# Reading a nanobody interface, mutation by mutation

The starting design is a 119-residue nanobody that settles into no reliable position on its target, a DUF4258 domain-containing protein from unclassified Euryarchaeota. No experiment stands behind the structures or outcomes here; all are computed predictions.

Target sequence: MDKKLSNEERKSFRNKPLFVDDTHFVRRYMFRASFDKVKKAISEGEIYQEGKKKYRAILPIKDKIMFVIFFDEGDYIEPKTVGVTTRDKGKKWG

Starting design: QVQLVESGGGLVQAGGSLRLSCAASGYTSSLDTMGWYRQAPGKERELVAGISVGSGTPYYADSVKGRFTISRDNAKNTVYLQMNSLKPEDTAVYYCAASDADDFDKIYWGQGTQVTVSS

A model of the two together, with the target as the first chain:
């Protein structure tokens, strides 16, 4: 069961650098959601822990919901997946 | 309606330089990322370089790092690609691209400009 983090539990993420040295991530996601929006989702969104080091950030942006799957690697945070879905049920991007 | 207009392509000898420009017009809301893709004959279109409009953070394909520099004029919605130490394998049609800040699925494309690097 995914655990929603409190503001105190997530506080460290705001101070960790994002590491985006994965050419696969840049090629796949850079023109879908900017680095600025990824940072915003992690700093301002709701965060759920989905595994030992795996987290999902969720941020509403206008009529859509942005989510970021990221890993906490201790000294840095590494985003792996970015997604956008409408607030309407039943729509997801692949 | 949004238009991206590329300029600066042409024929150049290997080792030479070109500077590409892309001006965005007809758009009143913010763009999220601007950048360049290229497509050589018989190959898939590939990312060359991009720049986040907000942060100004650049990104480069490994094949162009150290040779190409992307920059943005903060007043004009214009991005530039300075291409130095050009190689024949850089020969391609270069397309300007921009993403919409409010519509994640919307990418705007320019018409393309040919860059040809002779040996």
């Amino acid at each position: 069961m995914d655990k929603k983090l409190s503001n105190e539990e997530r506080k460290s993420f705001r101070n960790k650098p994002l590491f985006v040295d994965d050419t696969h991530f840049v090629r796949r996601y850079m023109f879908r959601a900017s680095f600025d929006k990824v940072k915003k989702a992690i700093s301002e969104g709701e965060i759920y822990q989905e595994g030992k080091k795996k987290y999902r950030a969720i941020l509403p942006i206008k009529d859509k919901i942005m989510f970021v799957i990221f890993f906490d690697e201790g000294d840095y945070i590494e985003p792996k997946t970015v997604g956008v879905t409408t607030r309407d049920k039943g729509k997801k991007w692949g | 309606q949004v238009q991206l207009v590329e300029s600066g392509g042409g024929l150049v000898q290997a080792g030479g330089s070109l500077r590409l420009s892309c001006a965005a017009s007809g758009y009143t809301s913010s763009l999220d990322t601007m950048g360049w893709y290229r497509q050589a004959p018989g190959k898939e279109r590939e990312l060359v370089a991009g720049i986040s409009v907000g942060s100004g953070t650049p990104y480069y394909a490994d094949s162009v790092k150290g040779r190409f520099t992307i920059s943005r004029d903060n007043a004009k919605n214009t991005v530039y690609l300075q291409m130095n130490s050009l190689k024949p394998e850089d020969t391609a049609v270069y397309y300007c691209a921009a993403s919409d800040a409010d519509d994640f699925d919307k990418i705007y494309w320019g018409q393309g400009t040919q860059v040809t690097v002779s040996s």

Residues are numbered sequentially along each chain, not by an antibody scheme. Each step mutates the current lead, initially the starting design, and is compared with it.

## Step 1: S55R and S99F

Is the variant with S55R in CDR2 and S99F in CDR3 a gain or a loss for binding?

Result: A predicted loss. Both small serines become bulky, but neither version docks convincingly, so contacts cannot tell us why.

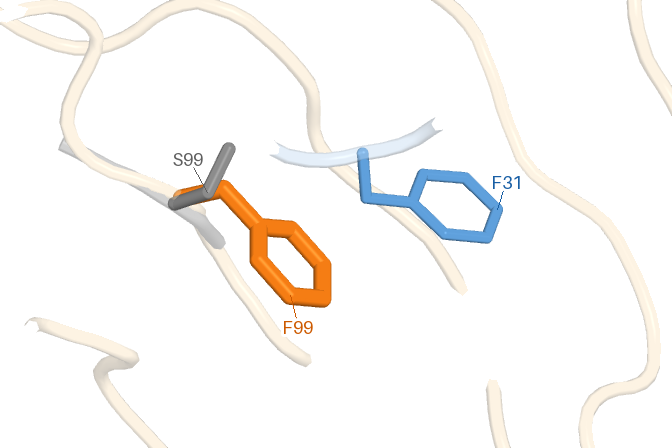
S99F near target Phe31, with the old binder laid onto the new pose; in the close-ups the old side chain is gray, the new one orange and target residues blue. Dashes in these pictures mark polar contacts in a single prediction; some don't hold up in repeat predictions, and the text doesn't count them.

## Step 2: F104K

Is F104K, in CDR3, an upgrade over the current lead?

Result: No, it is a predicted downgrade. An aromatic ring gives way to a flexible, positive chain, with no dependable pose before or after to explain the decline.

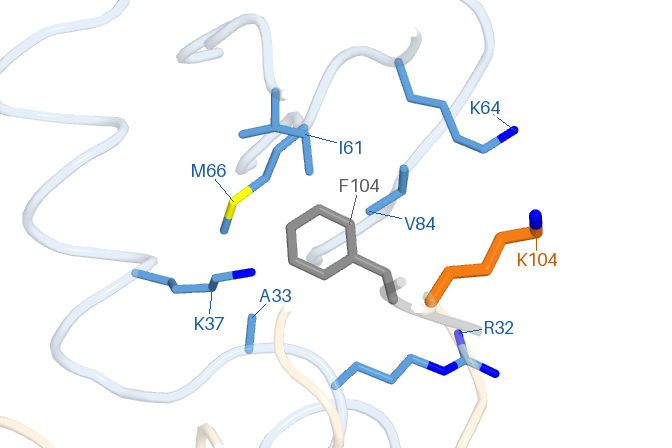
F104K with target Arg32, Lys37, Ile61, Met66 and Val84.

## Step 3: D32L

How would D32L, in CDR1, change the interaction with the target?

Result: It is expected to weaken it. Leucine removes a negative charge and the ability to form side-chain hydrogen bonds. The binder's placement remains uncertain.

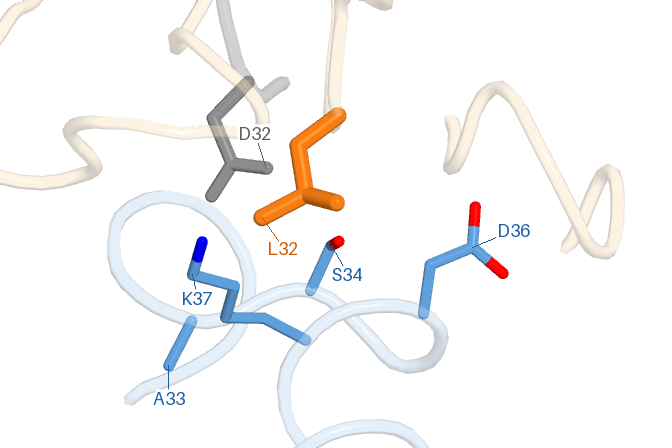
D32L with target Ala33, Ser34, Asp36 and Lys37.

## Step 4: D32Y

What outcome do you predict for complex formation with D32Y?

Result: Complex formation is predicted to be disfavoured. Tyrosine also fails to anchor the binder. Two losses at this CDR1 position hint that the aspartate is useful.

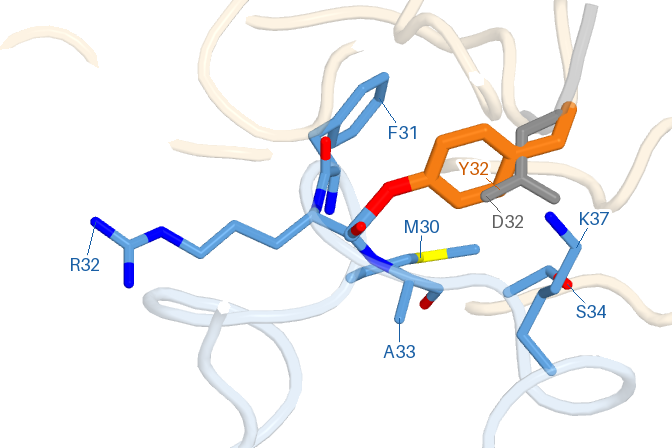
D32Y with target Phe31, Arg32, Ser34 and Lys37.

## Step 5: S99D

Is binding diminished in the S99D variant?

Result: Yes, diminished in the prediction. CDR3 acquires another acidic residue, but without a trustworthy pose the cause stays open.

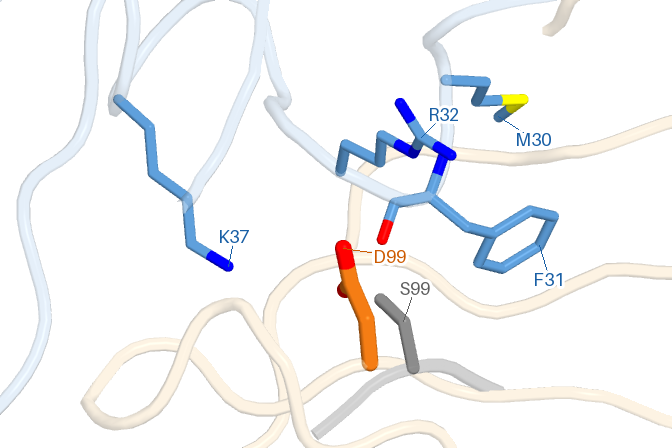
S99D with target Met30, Phe31, Arg32 and Lys37.

## Step 6: T33V

Does T33V, in CDR1, make this a better binder?

Result: No, it is predicted to be about the same. Swapping a hydroxyl for a methyl does yield a defined pose, with Val33 against target Phe31 and Ser34. That brings no clear advantage, and threonine stays.

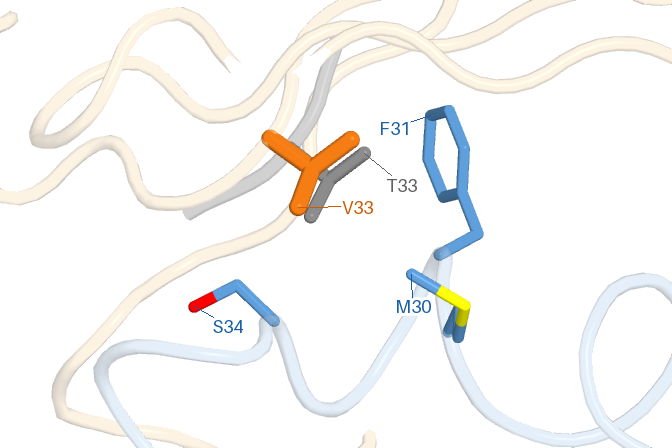
T33V with target Met30, Phe31 and Ser34.

## Step 7: D32G and T33L

In your view, is the CDR1 pair D32G and T33L a gain or a loss?

Result: Seemingly a loss, as modelled. No credible pose emerges. The decline fits the earlier replacements of Asp32, but the two mutations cannot be separated.

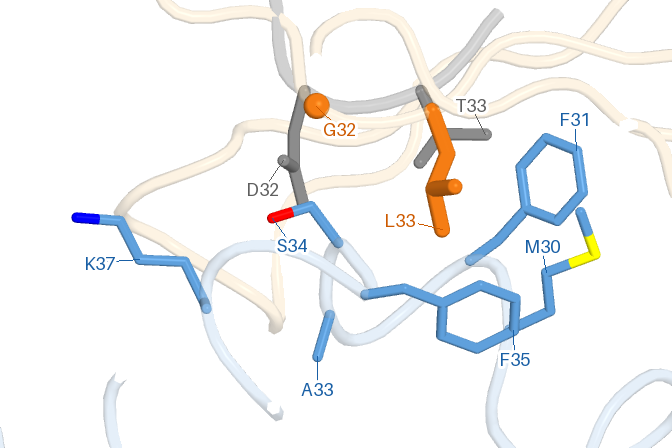
T33L and D32G with target Met30, Phe31, Ser34 and Lys37.

## Step 8: D102S

Is D102S an upgrade for binding?

Result: No, it is a predicted sideways move. Removing this CDR3 charge leaves the docking unresolved, and the starting design remains the current lead.

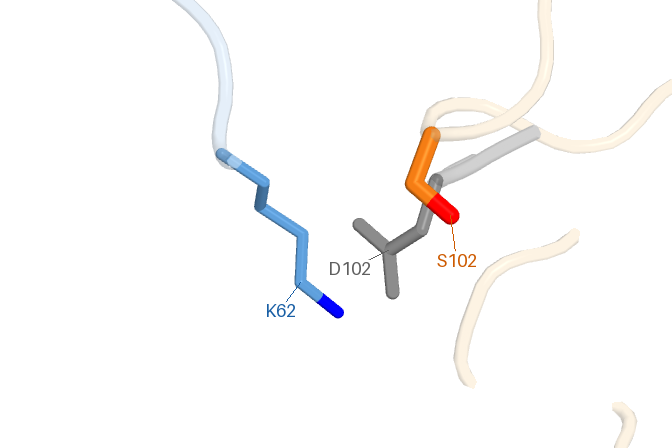
D102S with target Lys62.

## Step 9: S52R and G54N

How would S52R and G54N together change the interaction?

Result: They are expected to weaken it. Both enlarge small CDR2 residues, and losing glycine restricts the backbone. There are no reliable contacts to implicate either.

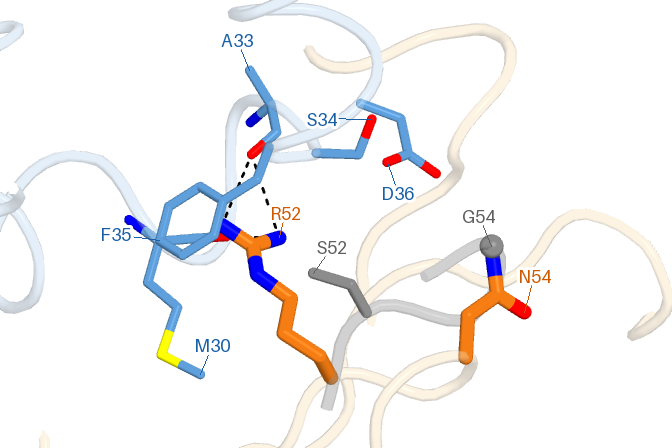
S52R and G54N with target Met30, Ser34, Phe35 and Asp36.

## Step 10: Y59W

What effect do you predict for Y59W, in CDR2, on complex formation?

Result: Complex formation is predicted to be favoured. The previously unsettled binder now docks, with Trp59 resting on target Val26, Met30 and Phe31. These form a hydrophobic patch on a helix, which the broader indole ring plausibly covers better than tyrosine can. Y59W becomes the current lead.

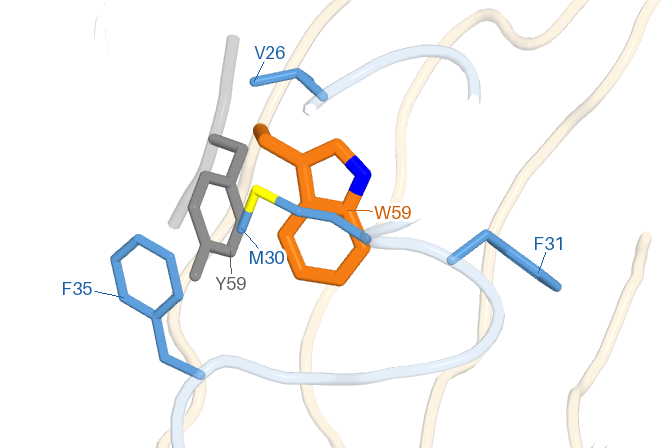
Y59W with target Val26, Met30, Phe31 and Phe35.

## Step 11: F104R

Is binding diminished in the F104R variant?

Result: Yes, it is predicted to fall sharply. In the current lead, Phe104 lies against target Lys37, Ile61, Met66 and Val84, and its backbone hydrogen-bonds to target Arg32. With arginine the pose is lost. In this arrangement, a positive group probably suits neither the greasy patch nor its basic rim.

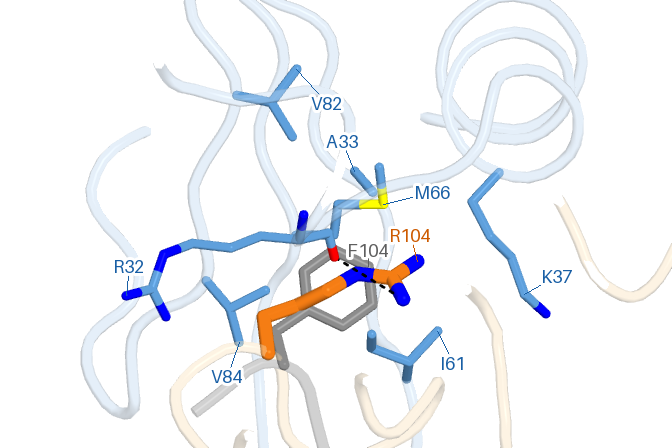
F104R with target Arg32, Lys37, Ile61, Met66 and Val84.

## Step 12: A101W

Does A101W, in CDR3, make this a better binder?

Result: Yes, it is predicted to. Ala101 offers only a backbone hydrogen bond to target Lys37. Trp101 keeps that bond and adds packing against target Asp36, Lys37 and Lys40. The gain may come from the ring covering the long aliphatic stems of the lysines. The current lead now carries Y59W and A101W.

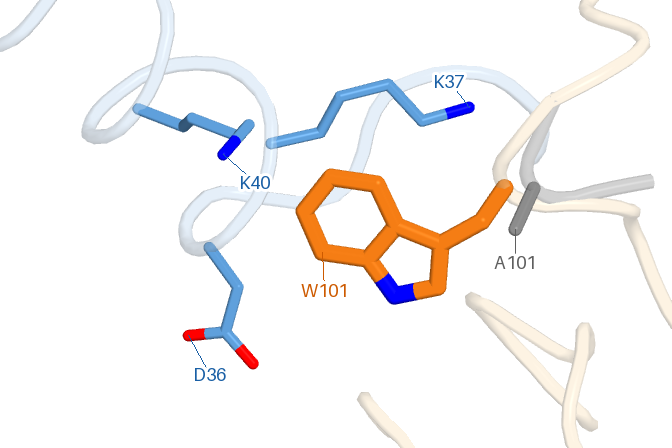
A101W with target Asp36, Lys37 and Lys40.

## Step 13: I107M

Would you call I107M, in CDR3, a gain or a loss?

Result: Seemingly neither; the prediction is a wash. Both hydrophobic side chains touch target Phe31 and Arg32, so they appear to do the same job. Binder Leu47 also picks up a contact with target Phe31, without clear benefit. Isoleucine stays.

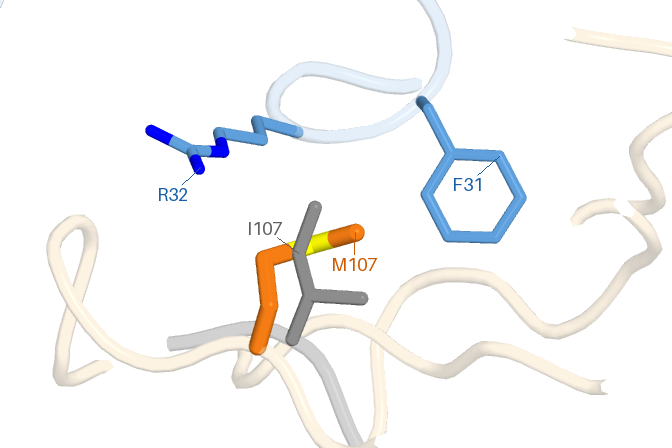
I107M with target Phe31 and Arg32.

## Step 14: D32S and G35R

Is the CDR1 pair D32S and G35R an upgrade?

Result: No, it is a large predicted downgrade. Binder Asp32 hydrogen-bonds to the side chain and backbone of target Ser34, and both packs against and forms a salt bridge with target Lys37. Binder Gly35 only grazes target Phe31. The variant no longer docks reliably. Serine cannot make the salt bridge and arginine may crowd the interface, so either could be responsible.

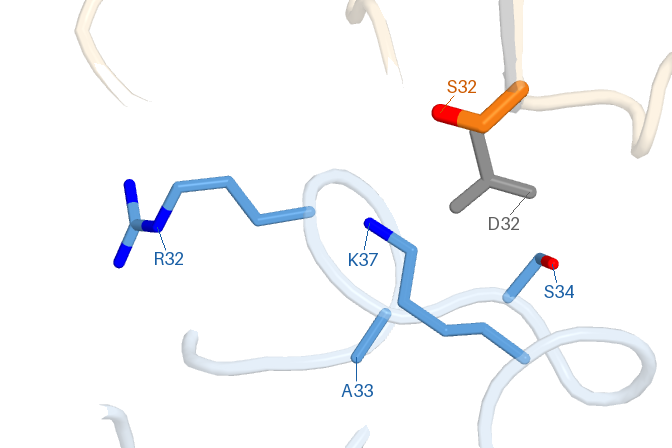
D32S with target Arg32, Ala33, Ser34 and Lys37, the variant laid onto the earlier design's pose.

## Step 15: D32Y

How would D32Y change the interaction, now that both tryptophans are present?

Result: It is expected to weaken it greatly. The pose disappears, along with the bonds to target Ser34 and Lys37. This single mutation supports the inference that the site needs a compact, negative hydrogen-bond acceptor, consistent with every replacement of Asp32 so far.

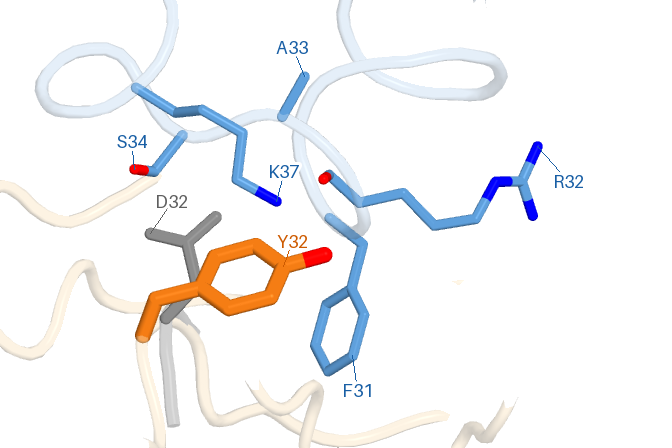
D32Y with target Phe31, Ser34 and Lys37, the variant laid onto the earlier design's pose.

## Step 16: S52L

What do you predict for complex formation with S52L, in CDR2?

Result: It is predicted to be strongly disfavoured. Binder Ser52 hydrogen-bonds to target Asp36, whereas the leucine variant has no settled position. Leucine lacks the hydroxyl and may be too large, which would also fit the decline with arginine in step 9.

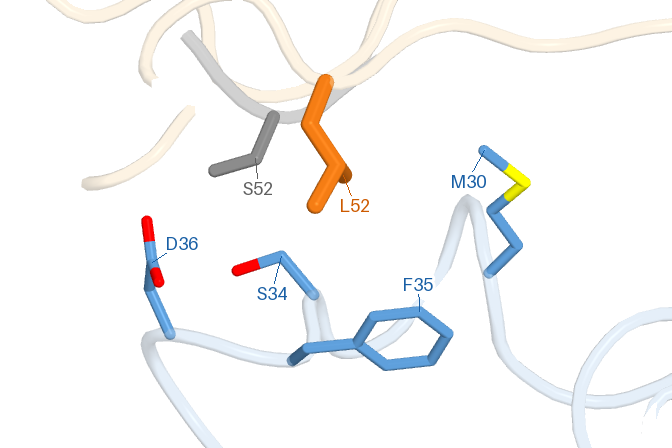
S52L with target Met30, Ser34, Phe35 and Asp36.

## Step 17: T57I and F104K

Is binding diminished by T57I in CDR2 together with F104K in CDR3?

Result: No, it is predicted to be greatly enhanced, and the variant becomes the current lead. Thr57 has no lasting target contact, while Ile57 packs against target Phe35. Phe104, by now lying on target Arg32, Ala33, Val82, Gly83 and Val84, gives way to a lysine touching target Lys64 and Val84.

The pose also shifts. Binder Ser30 gains a hydrogen bond to target Lys62, and Asp32 adds packing on target Ser34. Binder Thr33 moves its hydrogen bond from the backbone of target Phe31 to that of Met30. Binder Ser99 loses its bond to the same Phe31 backbone, and Leu47 leaves target Val26.

Why might lysine be acceptable here, given steps 2 and 11? Trp101 now covers target Ile61, Met66 and Val84, the patch Phe104 occupied before step 12, so the phenylalanine may have become dispensable. Neither mutation is tested alone in this background, so the credit belongs to the pair.

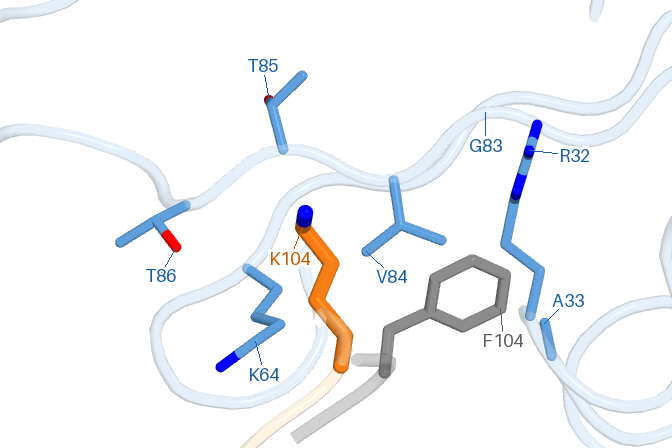
F104K with target Arg32, Ala33, Lys64 and Val84.

## The resulting design

The best design carries T57I, Y59W, A101W and F104K. It has a confidently modelled interface and is predicted to bind far better than the start.

Final design: QVQLVESGGGLVQAGGSLRLSCAASGYTSSLDTMGWYRQAPGKERELVAGISVGSGIPWYADSVKGRFTISRDNAKNTVYLQMNSLKPEDTAVYYCAASDWDDKDKIYWGQGTQVTVSS

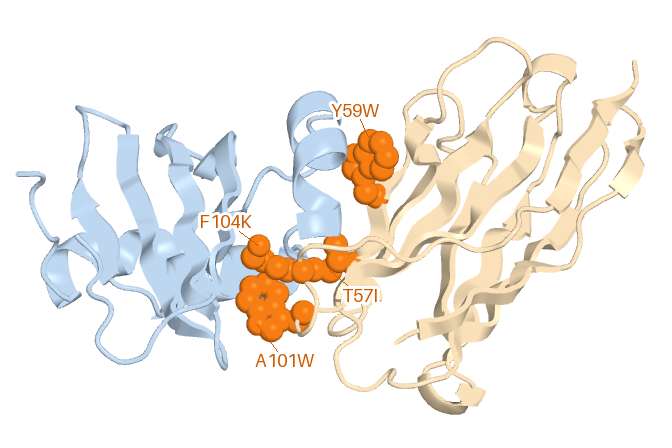
The whole final complex, with the target pale blue, the binder pale orange and side chains that differ from the start as orange spheres.

## What this target wants

The predictions favour two large aromatic anchors. Binder Trp59 ends up on target Asp21, Thr23, Val26 and Phe35, with hydrophobic Ile57 sharing Phe35. Binder Trp101 covers target Ile61, Met66, Val84 and nearby lysines. Target Phe31 is enclosed by binder Thr33, Tyr37, Leu47, Ala97, Ser99 and Ile107, with methionine serving about equally at 107.

Among polar contacts, the predictions favour aspartate at binder position 32, facing target Ser34 and Lys37, and a small hydroxyl at 52, which finally bonds to the backbone of target Phe35. Binder Gly54 and Ser55 hydrogen-bond to target Asp36. Binder Glu46 and Asp102 form salt bridges with target Arg27 and Lys62 respectively, though neither is shown to be essential.

The predictions argue against replacing Asp32, adding bulk at 52, or putting a positive charge at 104 while that residue is the one covering the hydrophobic patch. Lysine there is favoured only in the company of Ile57 and both tryptophans.